# Nanobody substitutions against a phage head-to-tail stopper

The target is the head-to-tail stopper from unclassified Caudoviricetes.

Target sequence: MQRNDLEADVVGAALNGDKILVLADTRDVVRPIFETIADAFQGDDGKVMDGVTIRRQNGRERIELRNGSRITFGTVRRPDSLRGLIADRVYTPDGTKVEVLRILEAVTITSPTAATLLYGIRVEA

Starting nanobody, numbered sequentially rather than by an antibody scheme: QVQLQESGGGLVQPGGSLRLSCAASGRTDDIMAMSWFRQAPGKEREFVAVAFRGSSKTFYADSVQGRFTVSRDDAKNTVYLQMNSLKPEDTAVYYCAIPLDFGTGRNGLYWGQGTQVTVSA

In silico complex, binder last:
Amino acid sequence: MQRNDLEADVVGAALNGDKILVLADTRDVVRPIFETIADAFQGDDGKVMDGVTIRRQNGRERIELRNGSRITFGTVRRPDSLRGLIADRVYTPDGTKVEVLRILEAVTITSPTAATLLYGIRVEA
Amino acid sequence: QVQLQESGGGLVQPGGSLRLSCAASGRTDDIMAMSWFRQAPGKEREFVAVAFRGSSKTFYADSVQGRFTVSRDDAKNTVYLQMNSLKPEDTAVYYCAIPLDFGTGRNGLYWGQGTQVTVSA
Repeated sequence: MQRNDLEADVVGAALNGDKILVLADTRDVVRPIFETIADAFQGDDGKVMDGVTIRRQNGRERIELRNGSRITFGTVRRPDSLRGLIADRVYTPDGTKVEVLRILEAVTITSPTAATLLYGIRVEA
Repeated sequence: QVQLQESGGGLVQPGGSLRLSCAASGRTDDIMAMSWFRQAPGKEREFVAVAFRGSSKTFYADSVQGRFTVSRDDAKNTVYLQMNSLKPEDTAVYYCAIPLDFGTGRNGLYWGQGTQVTVSA
């Protein structure tokens, strides 16, 4: 999946109420992804849409919808920071190391519909 | 308590156009977003487009960007999908969907029954 498809796919999952984790290799890659997705939830006047909360704090970016969806952003470079997170969908870069993929399996273990996606590509266990 | 009814599907030649409609009825106050998904035979259902209430913001899957236009009429609680330059790979059942509005637990979408779009020479 191209990065443009990633961002549209994340928006669709958020409409479904999914708890979503979006990972990139570095802050320089994840930040633009966050900004594009956040822009989907702001009107042309820059105001955040009703029922949406956007947290822009560097390193703690998050988007929450009133339908229960939460989009969290991070990097694969700090695998210990991923432990204890819970998500229905995880988007992670191609080439994500096996040790990280094992952590992401645990992140999704409590969701019967969860998937870890290589930028929108389902990863087989 | 919400019913979604899609219409406008059909058979069309490659390069043709169709306009889908989906009307929401029942408890329709404050629908934050109206969206389209599609499912081709043997594939998973995929996001196509969304229009948000009270905003000019729209989003599209990359495969339809520039060819499809989503719009909504808030007074009628109706979302439209104008599909131009149709390709055989656009063949699918198209579903209208809106978010469930509840505060806890596992969420989801209200779905319409779908309308078939077939693009064939």

All structures and changes in binding described here are computed predictions, and none has been confirmed by measurement.

## The CDRs around target Leu15

Is this binder improved by Ser35 to Thr together with Asn107 to Lys? It appears not; predicted binding is about the same. Binder position 35 only grazes target Leu15 with either side chain. In CDR3, Lys107 gives up asparagine's hydrogen bond to the backbone of target Gly17 and forms salt bridges with target Asp18 and Asp88. Binder Asp30 meanwhile loses its salt bridge to target Arg66, so gains and losses may cancel. Neither substitution is kept.

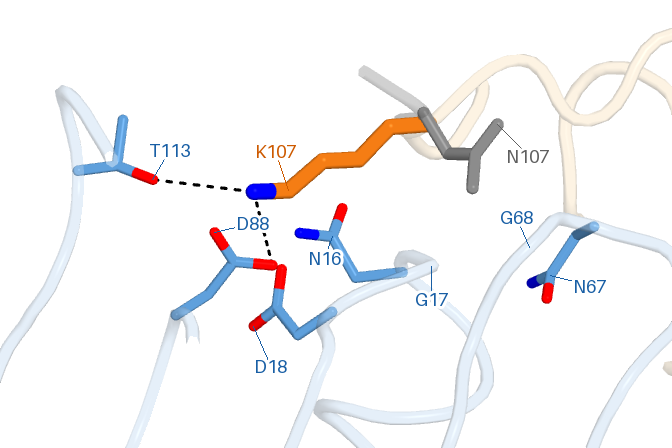
Asn107 to Lys near target Gly17, Asp18 and Asp88, with the old side chain gray, the new one orange and target residues blue. Only one of the repeated predictions is pictured each time, with dashes for its possible hydrogen bonds; the text goes by what most predictions agree on, which may be fewer bonds.

Does Gly108 to Ser leave the target bound more firmly than the starting design does? No, about as firmly, by prediction. Serine retains glycine's backbone hydrogen bond with target Asn16 and adds a bond to the backbone of target Asn67. Neighboring binder Asn107 lets go of target Gly17, however, suggesting an exchange of contacts with little net gain. Glycine stays.

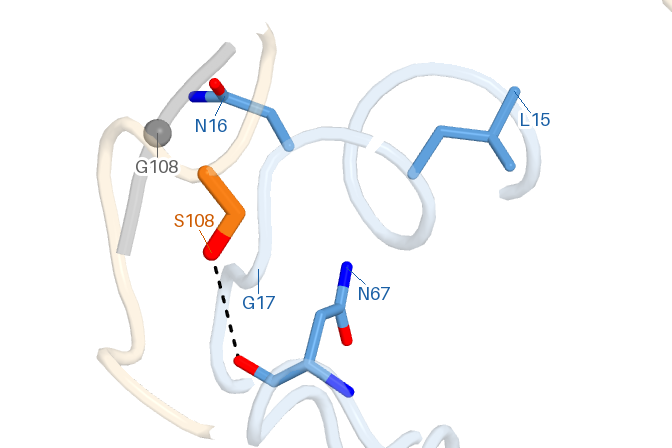
Gly108 to Ser beside target Asn16, Gly17 and Asn67.

Does Phe52 to Val do anything to binding at all? Yes, it is predicted to weaken it greatly. The CDR2 phenylalanine rests against target Phe41 and Met49, whereas the valine variant cannot be placed on the target with confidence. Valine is also hydrophobic, but is probably too short to fill the ring's space. Phe52 is retained.

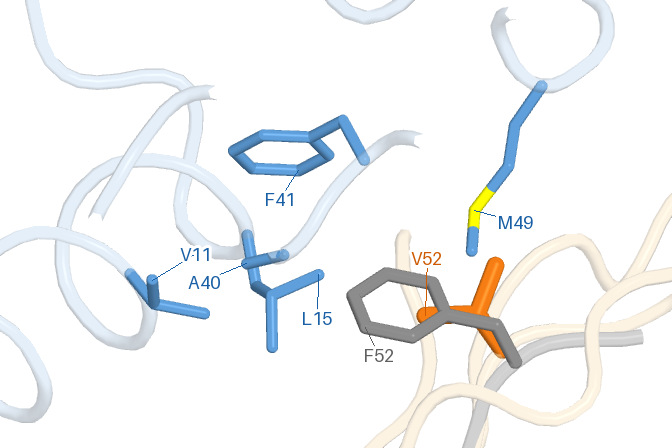
Phe52 to Val, laid onto the earlier design's pose, with target Leu15, Phe41 and Met49.

Could Leu109 to Gln boost the binder's affinity for the target? Yes, it likely boosts predicted binding. Like leucine, glutamine lies against target Leu15 and Asn16, but its amide also hydrogen-bonds to Asn16. A side chain that both packs and bonds seems to suit this partly polar spot, even though binder Asn107 loses contact with target Gly17. The Gln109 variant becomes the best design so far.

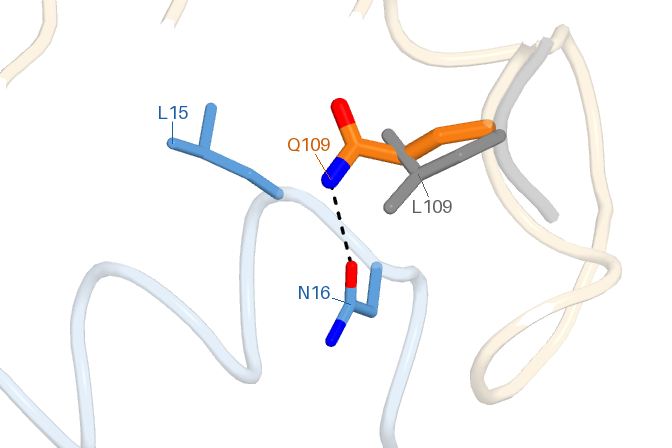
Leu109 to Gln against target Leu15 and Asn16.

## CDR3 and CDR2 across the central surface

Is the binder improved by Pro99 to Leu combined with Asp101 to Gly? It appears so; predicted binding strengthens. Proline only skims target Leu15 and Asn67, while leucine settles against target Leu65 and Asn67. Position 101 exchanges a salt bridge with target Arg66 for a backbone hydrogen bond with target Gly51.

The pose also shifts. Binder Met32 moves from target Leu65 to Met49, framework Phe37 meets target Leu15 and Asn16, and binder Asp30 parts from target Arg66. Added packing and a more flexible loop may both help, but this round cannot separate them. Both substitutions join Gln109 in the best design so far.

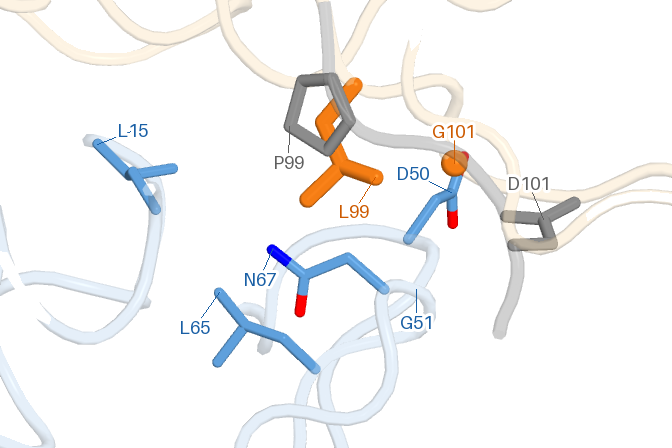
Pro99 to Leu and Asp101 to Gly, with the old binder laid onto the new pose, near target Gly51, Leu65 and Asn67.

Is the target held more firmly after Thr104 to Gln than by the best design so far? No, it is predicted to be held about as firmly. Both side chains merely brush target Arg66, and the longer amide finds no bonding partner on the target. The substitution is dropped.

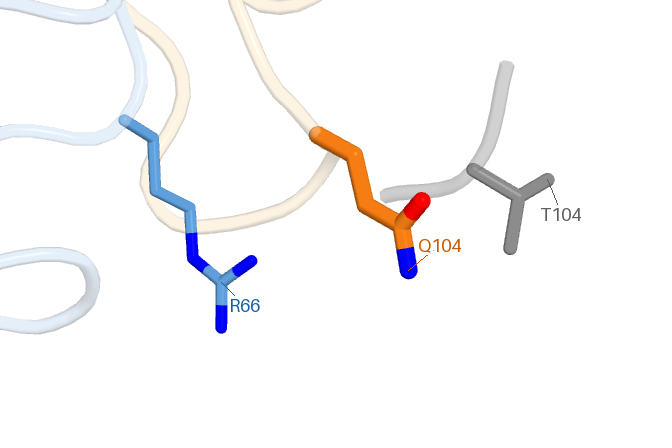
Thr104 to Gln, with the old binder laid onto the new pose, beside target Arg66.

Do Gly54 to Gln and Gly103 to Trp affect binding at all? Not really; the pair is neutral in the prediction. Gln54 preserves the backbone bond with target Asp44, adds packing on target Met49 and Asp50, and bonds to the Asp50 backbone. Trp103 lies against target Arg66 in place of glycine's backbone hydrogen bond to it. Binder Phe52 loses touch with target Val11 and Leu15, which may offset the additions. Both glycines stay.

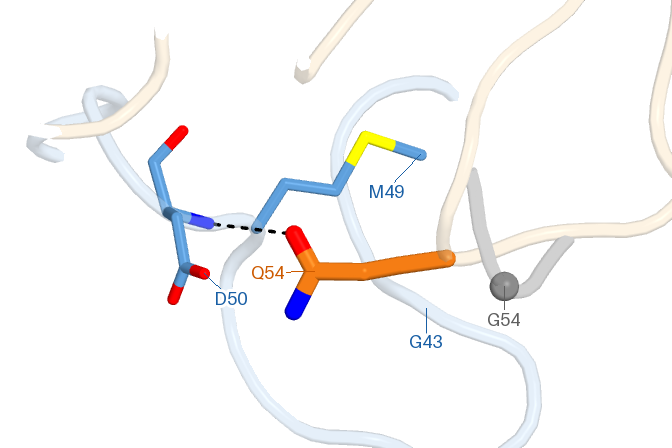
Gly54 to Gln near target Gly43, Met49 and Asp50.

Could Leu99 to Asp raise affinity? No, it is predicted to reduce binding sharply. Aspartate loses leucine's packing on target Leu65 and only grazes target Leu15 and Asn67. The backbone bonds from binder Gly101 to target Gly51 and from binder Gly103 to target Arg66 disappear too. A short, charged side chain probably suits these hydrophobic neighbors poorly and leaves the loop less well anchored. Leu99 remains.

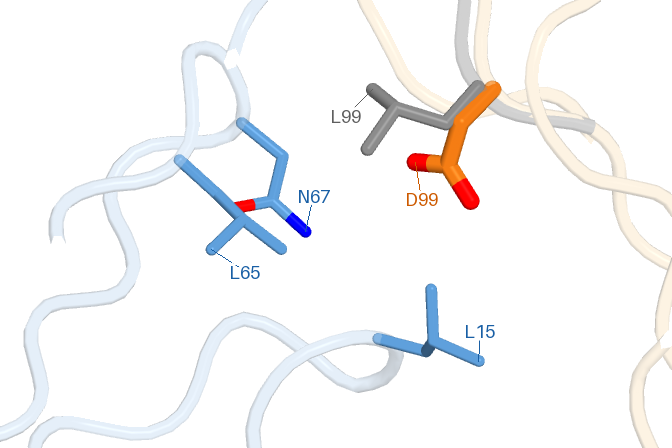
Leu99 to Asp among target Leu15, Leu65 and Asn67.

Does the design benefit from Val50 to Tyr with Asn107 to Asp? It appears not; predicted binding is far worse. Valine sits against target Leu15, while tyrosine also reaches target Val11 and bonds to the backbone of target Ala40. Asn107, which in the best design so far hydrogen-bonds with target Arg66 and Asn67, becomes an aspartate with no lasting target contact. The pose shifts, taking binder Phe37 off target Leu15 and Asn16. The bulky ring, the lost bonds or both could be responsible, and neither substitution is kept.

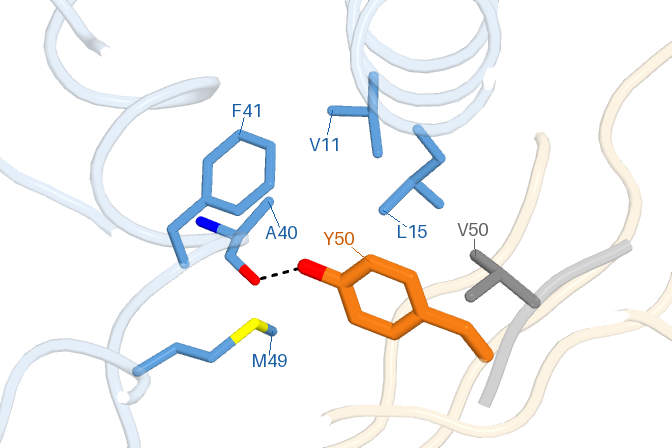
Val50 to Tyr among target Val11, Leu15 and Ala40.

## The loops beside target Asp50 and Arg66

Would Asp30 to Tyr plus Gly108 to Gln give a firmer hold than the best design so far? No, the computed hold is much the same. Since the pose shift that came with Leu99 and Gly101, binder Asp30 has sat near the like charge of target Asp50. Tyrosine removes that pairing but makes no steady contact. Gln108 packs and forms a backbone bond with target Arg66, which glycine hardly reaches, while binder Phe52 slips off target Leu15. The pair is set aside.

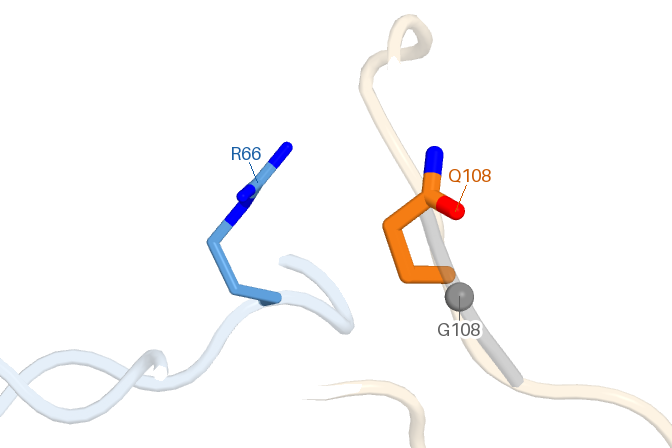
Gly108 to Gln beside target Arg66.

Do Leu100 to Ile and Phe102 to Leu make any difference? Not really; predicted binding is about unchanged. Both original residues are at the fringe of contact. Ile100 gains a backbone hydrogen bond to target Arg66, and Leu102 leans on target Asp50. The contacts do not explain why these additions bring no benefit, and neither substitution is carried forward.

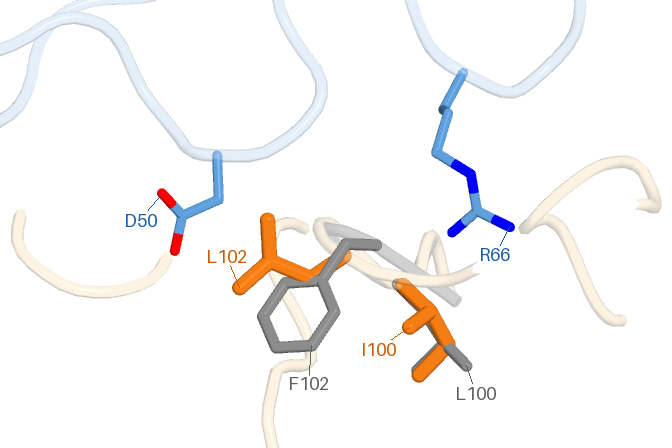
Leu100 to Ile and Phe102 to Leu near target Asp50 and Arg66.

Could Asp30 to Gln with Thr104 to Ala increase affinity? No, predicted binding likely stays level. Gln30 removes the like charge near target Asp50 without finding a partner, and Ala104 skims target Arg66 just as threonine does. Elsewhere, binder Leu99 and Gly105 gain contact with target Arg66, while binder Phe52 and Asn107 lose some packing. The best design so far stands.

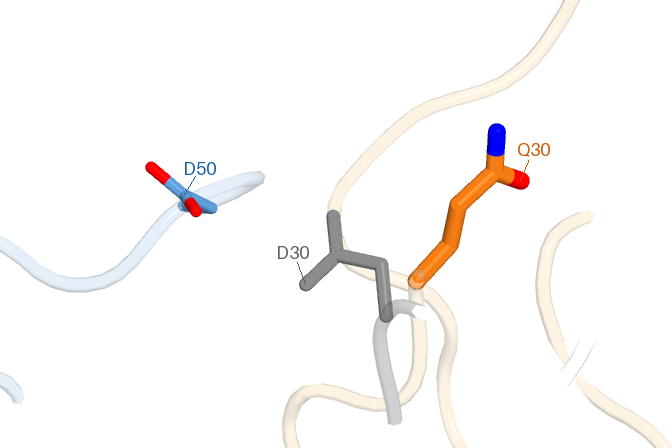
Asp30 to Gln near target Asp50.

Is the binder improved by Asp30 to Ser alone? It appears not; predicted binding hardly changes. Serine makes no stable contact with the target. With this position changed in isolation, the result suggests that the repulsion from target Asp50 costs little, perhaps because water screens it. Asp30 stays.

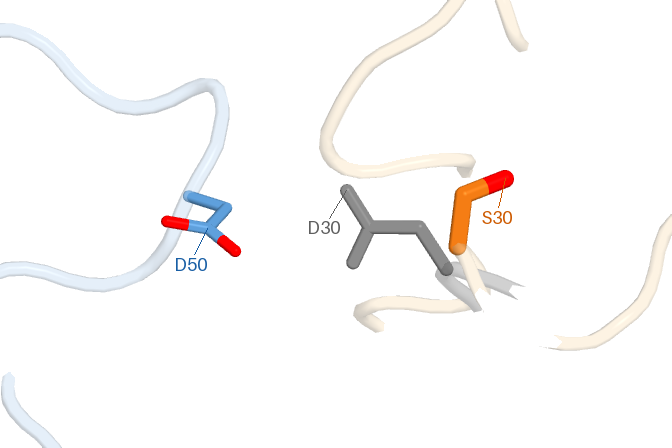
Asp30 to Ser near target Asp50.

Does Thr104 to Lys hold the target more firmly than the best design so far? No, about as firmly in the model. Lysine, like threonine, has only glancing contact with target Arg66, probably too little for their shared positive charge to matter. Threonine is retained.

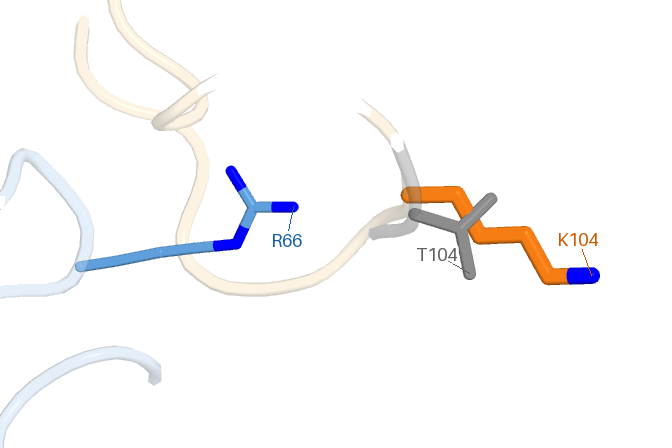
Thr104 to Lys beside target Arg66.

Do Thr104 to Val and Arg106 to Gly alter binding? Not really; they are predicted to be neutral together. Val104 remains at the edge of target Arg66. Gly106 loses the backbone hydrogen bond that binder Arg106 makes to that residue, while binder Phe102 gains one. The loop seems able to meet target Arg66 in several comparable ways. Neither substitution is adopted.

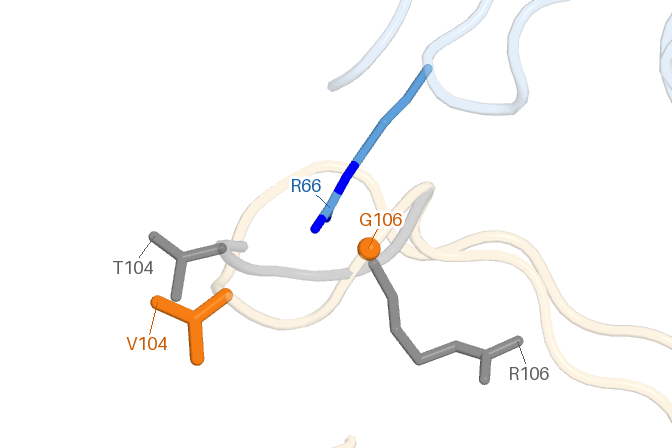
Thr104 to Val and Arg106 to Gly beside target Arg66.

## CDR2 and CDR1 near target Val11 and Met49

Could Phe59 to Glu with Arg106 to Asn strengthen the interaction? No, it likely reduces predicted binding. Phe59 covers target Glu7, Ala8, Val11 and Ala40, whereas glutamate touches only Glu7 and brings a like charge to it. Asn106 has no steady target contact, and binder Phe52 and Gly54 lose contacts as well. Because glycine at 106 was tolerated, losing the ring at 59 is the likelier cause, though it is not tested alone. Both substitutions are discarded.

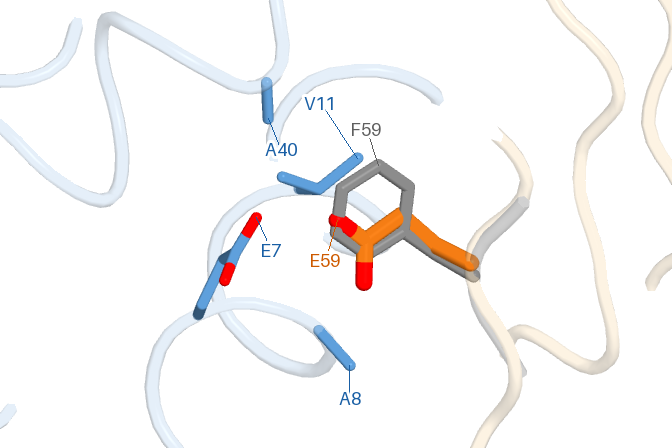
Phe59 to Glu against target Glu7, Ala8, Val11 and Ala40.

Is the binder improved by Met32 to Tyr? It appears not; predicted binding worsens. Methionine rests on target Met49, and tyrosine extends that contact to target Asp50, Gly51 and Val52. Yet binder Phe52 loses its packing on target Leu15, as does binder Asn107 on target Asn67. The rigid ring may fit less comfortably than flexible methionine, despite touching more of the target. Met32 stays.

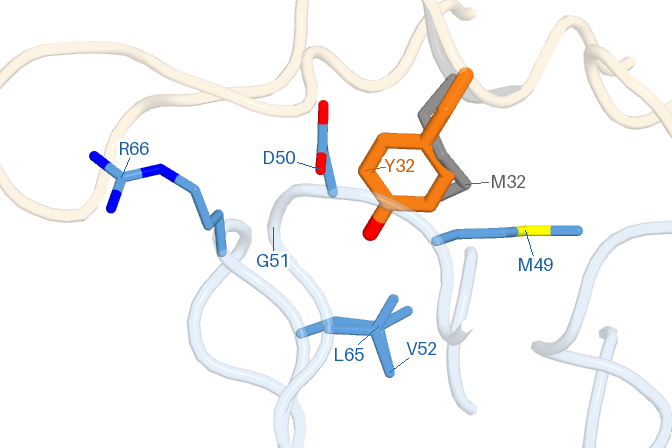
Met32 to Tyr near target Met49, Asp50, Gly51 and Val52.

## What this target wants from a binder

The best design overall carries Pro99 to Leu, Asp101 to Gly and Leu109 to Gln. It is predicted to bind far better than the starting nanobody, with a confidently modelled interface.

Final sequence: QVQLQESGGGLVQPGGSLRLSCAASGRTDDIMAMSWFRQAPGKEREFVAVAFRGSSKTFYADSVQGRFTVSRDDAKNTVYLQMNSLKPEDTAVYYCAILLGFGTGRNGQYWGQGTQVTVSA

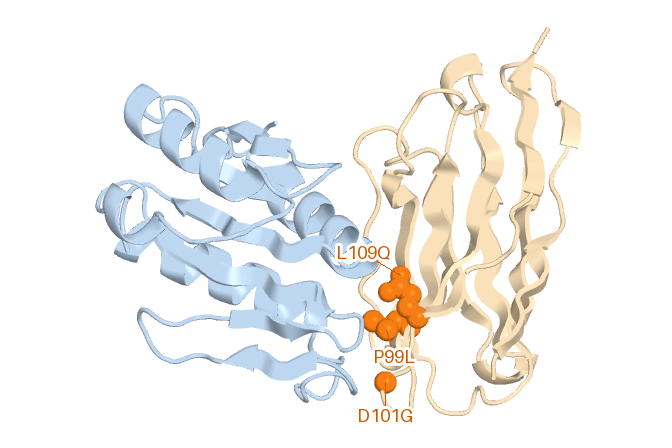
The whole final complex, with the target pale blue, the binder pale orange and side chains that differ from the start as orange spheres.

The predictions favor well-fitted hydrophobic side chains at the heart of the interface. Binder Phe52 covers target Val11, Leu15, Phe41 and Met49, and binder Leu99 meets target Leu65. Binder Met32 suits target Met49, and an aromatic ring at binder position 59 probably suits the patch around target Ala8 and Ala40.

Around this core, they favor glutamine at binder position 109, which in the final pose hydrogen-bonds to target Asn67 and the Leu15 backbone. Binder Gly101, introduced with Leu99, bonds to the backbone of target Gly51. Binder Lys57 forms a salt bridge with target Asp39, although its importance is untested.

The predictions argue against shrinking binder Phe52 to valine, placing aspartate at 99 or enlarging Met32 to tyrosine. They also disfavor Tyr50 with Asp107, and Glu59 with Asn106, each tested only as a pair. Binder positions 30 and 104 accept varied side chains with little predicted effect, and extra contacts with target Arg66 bring no clear gain.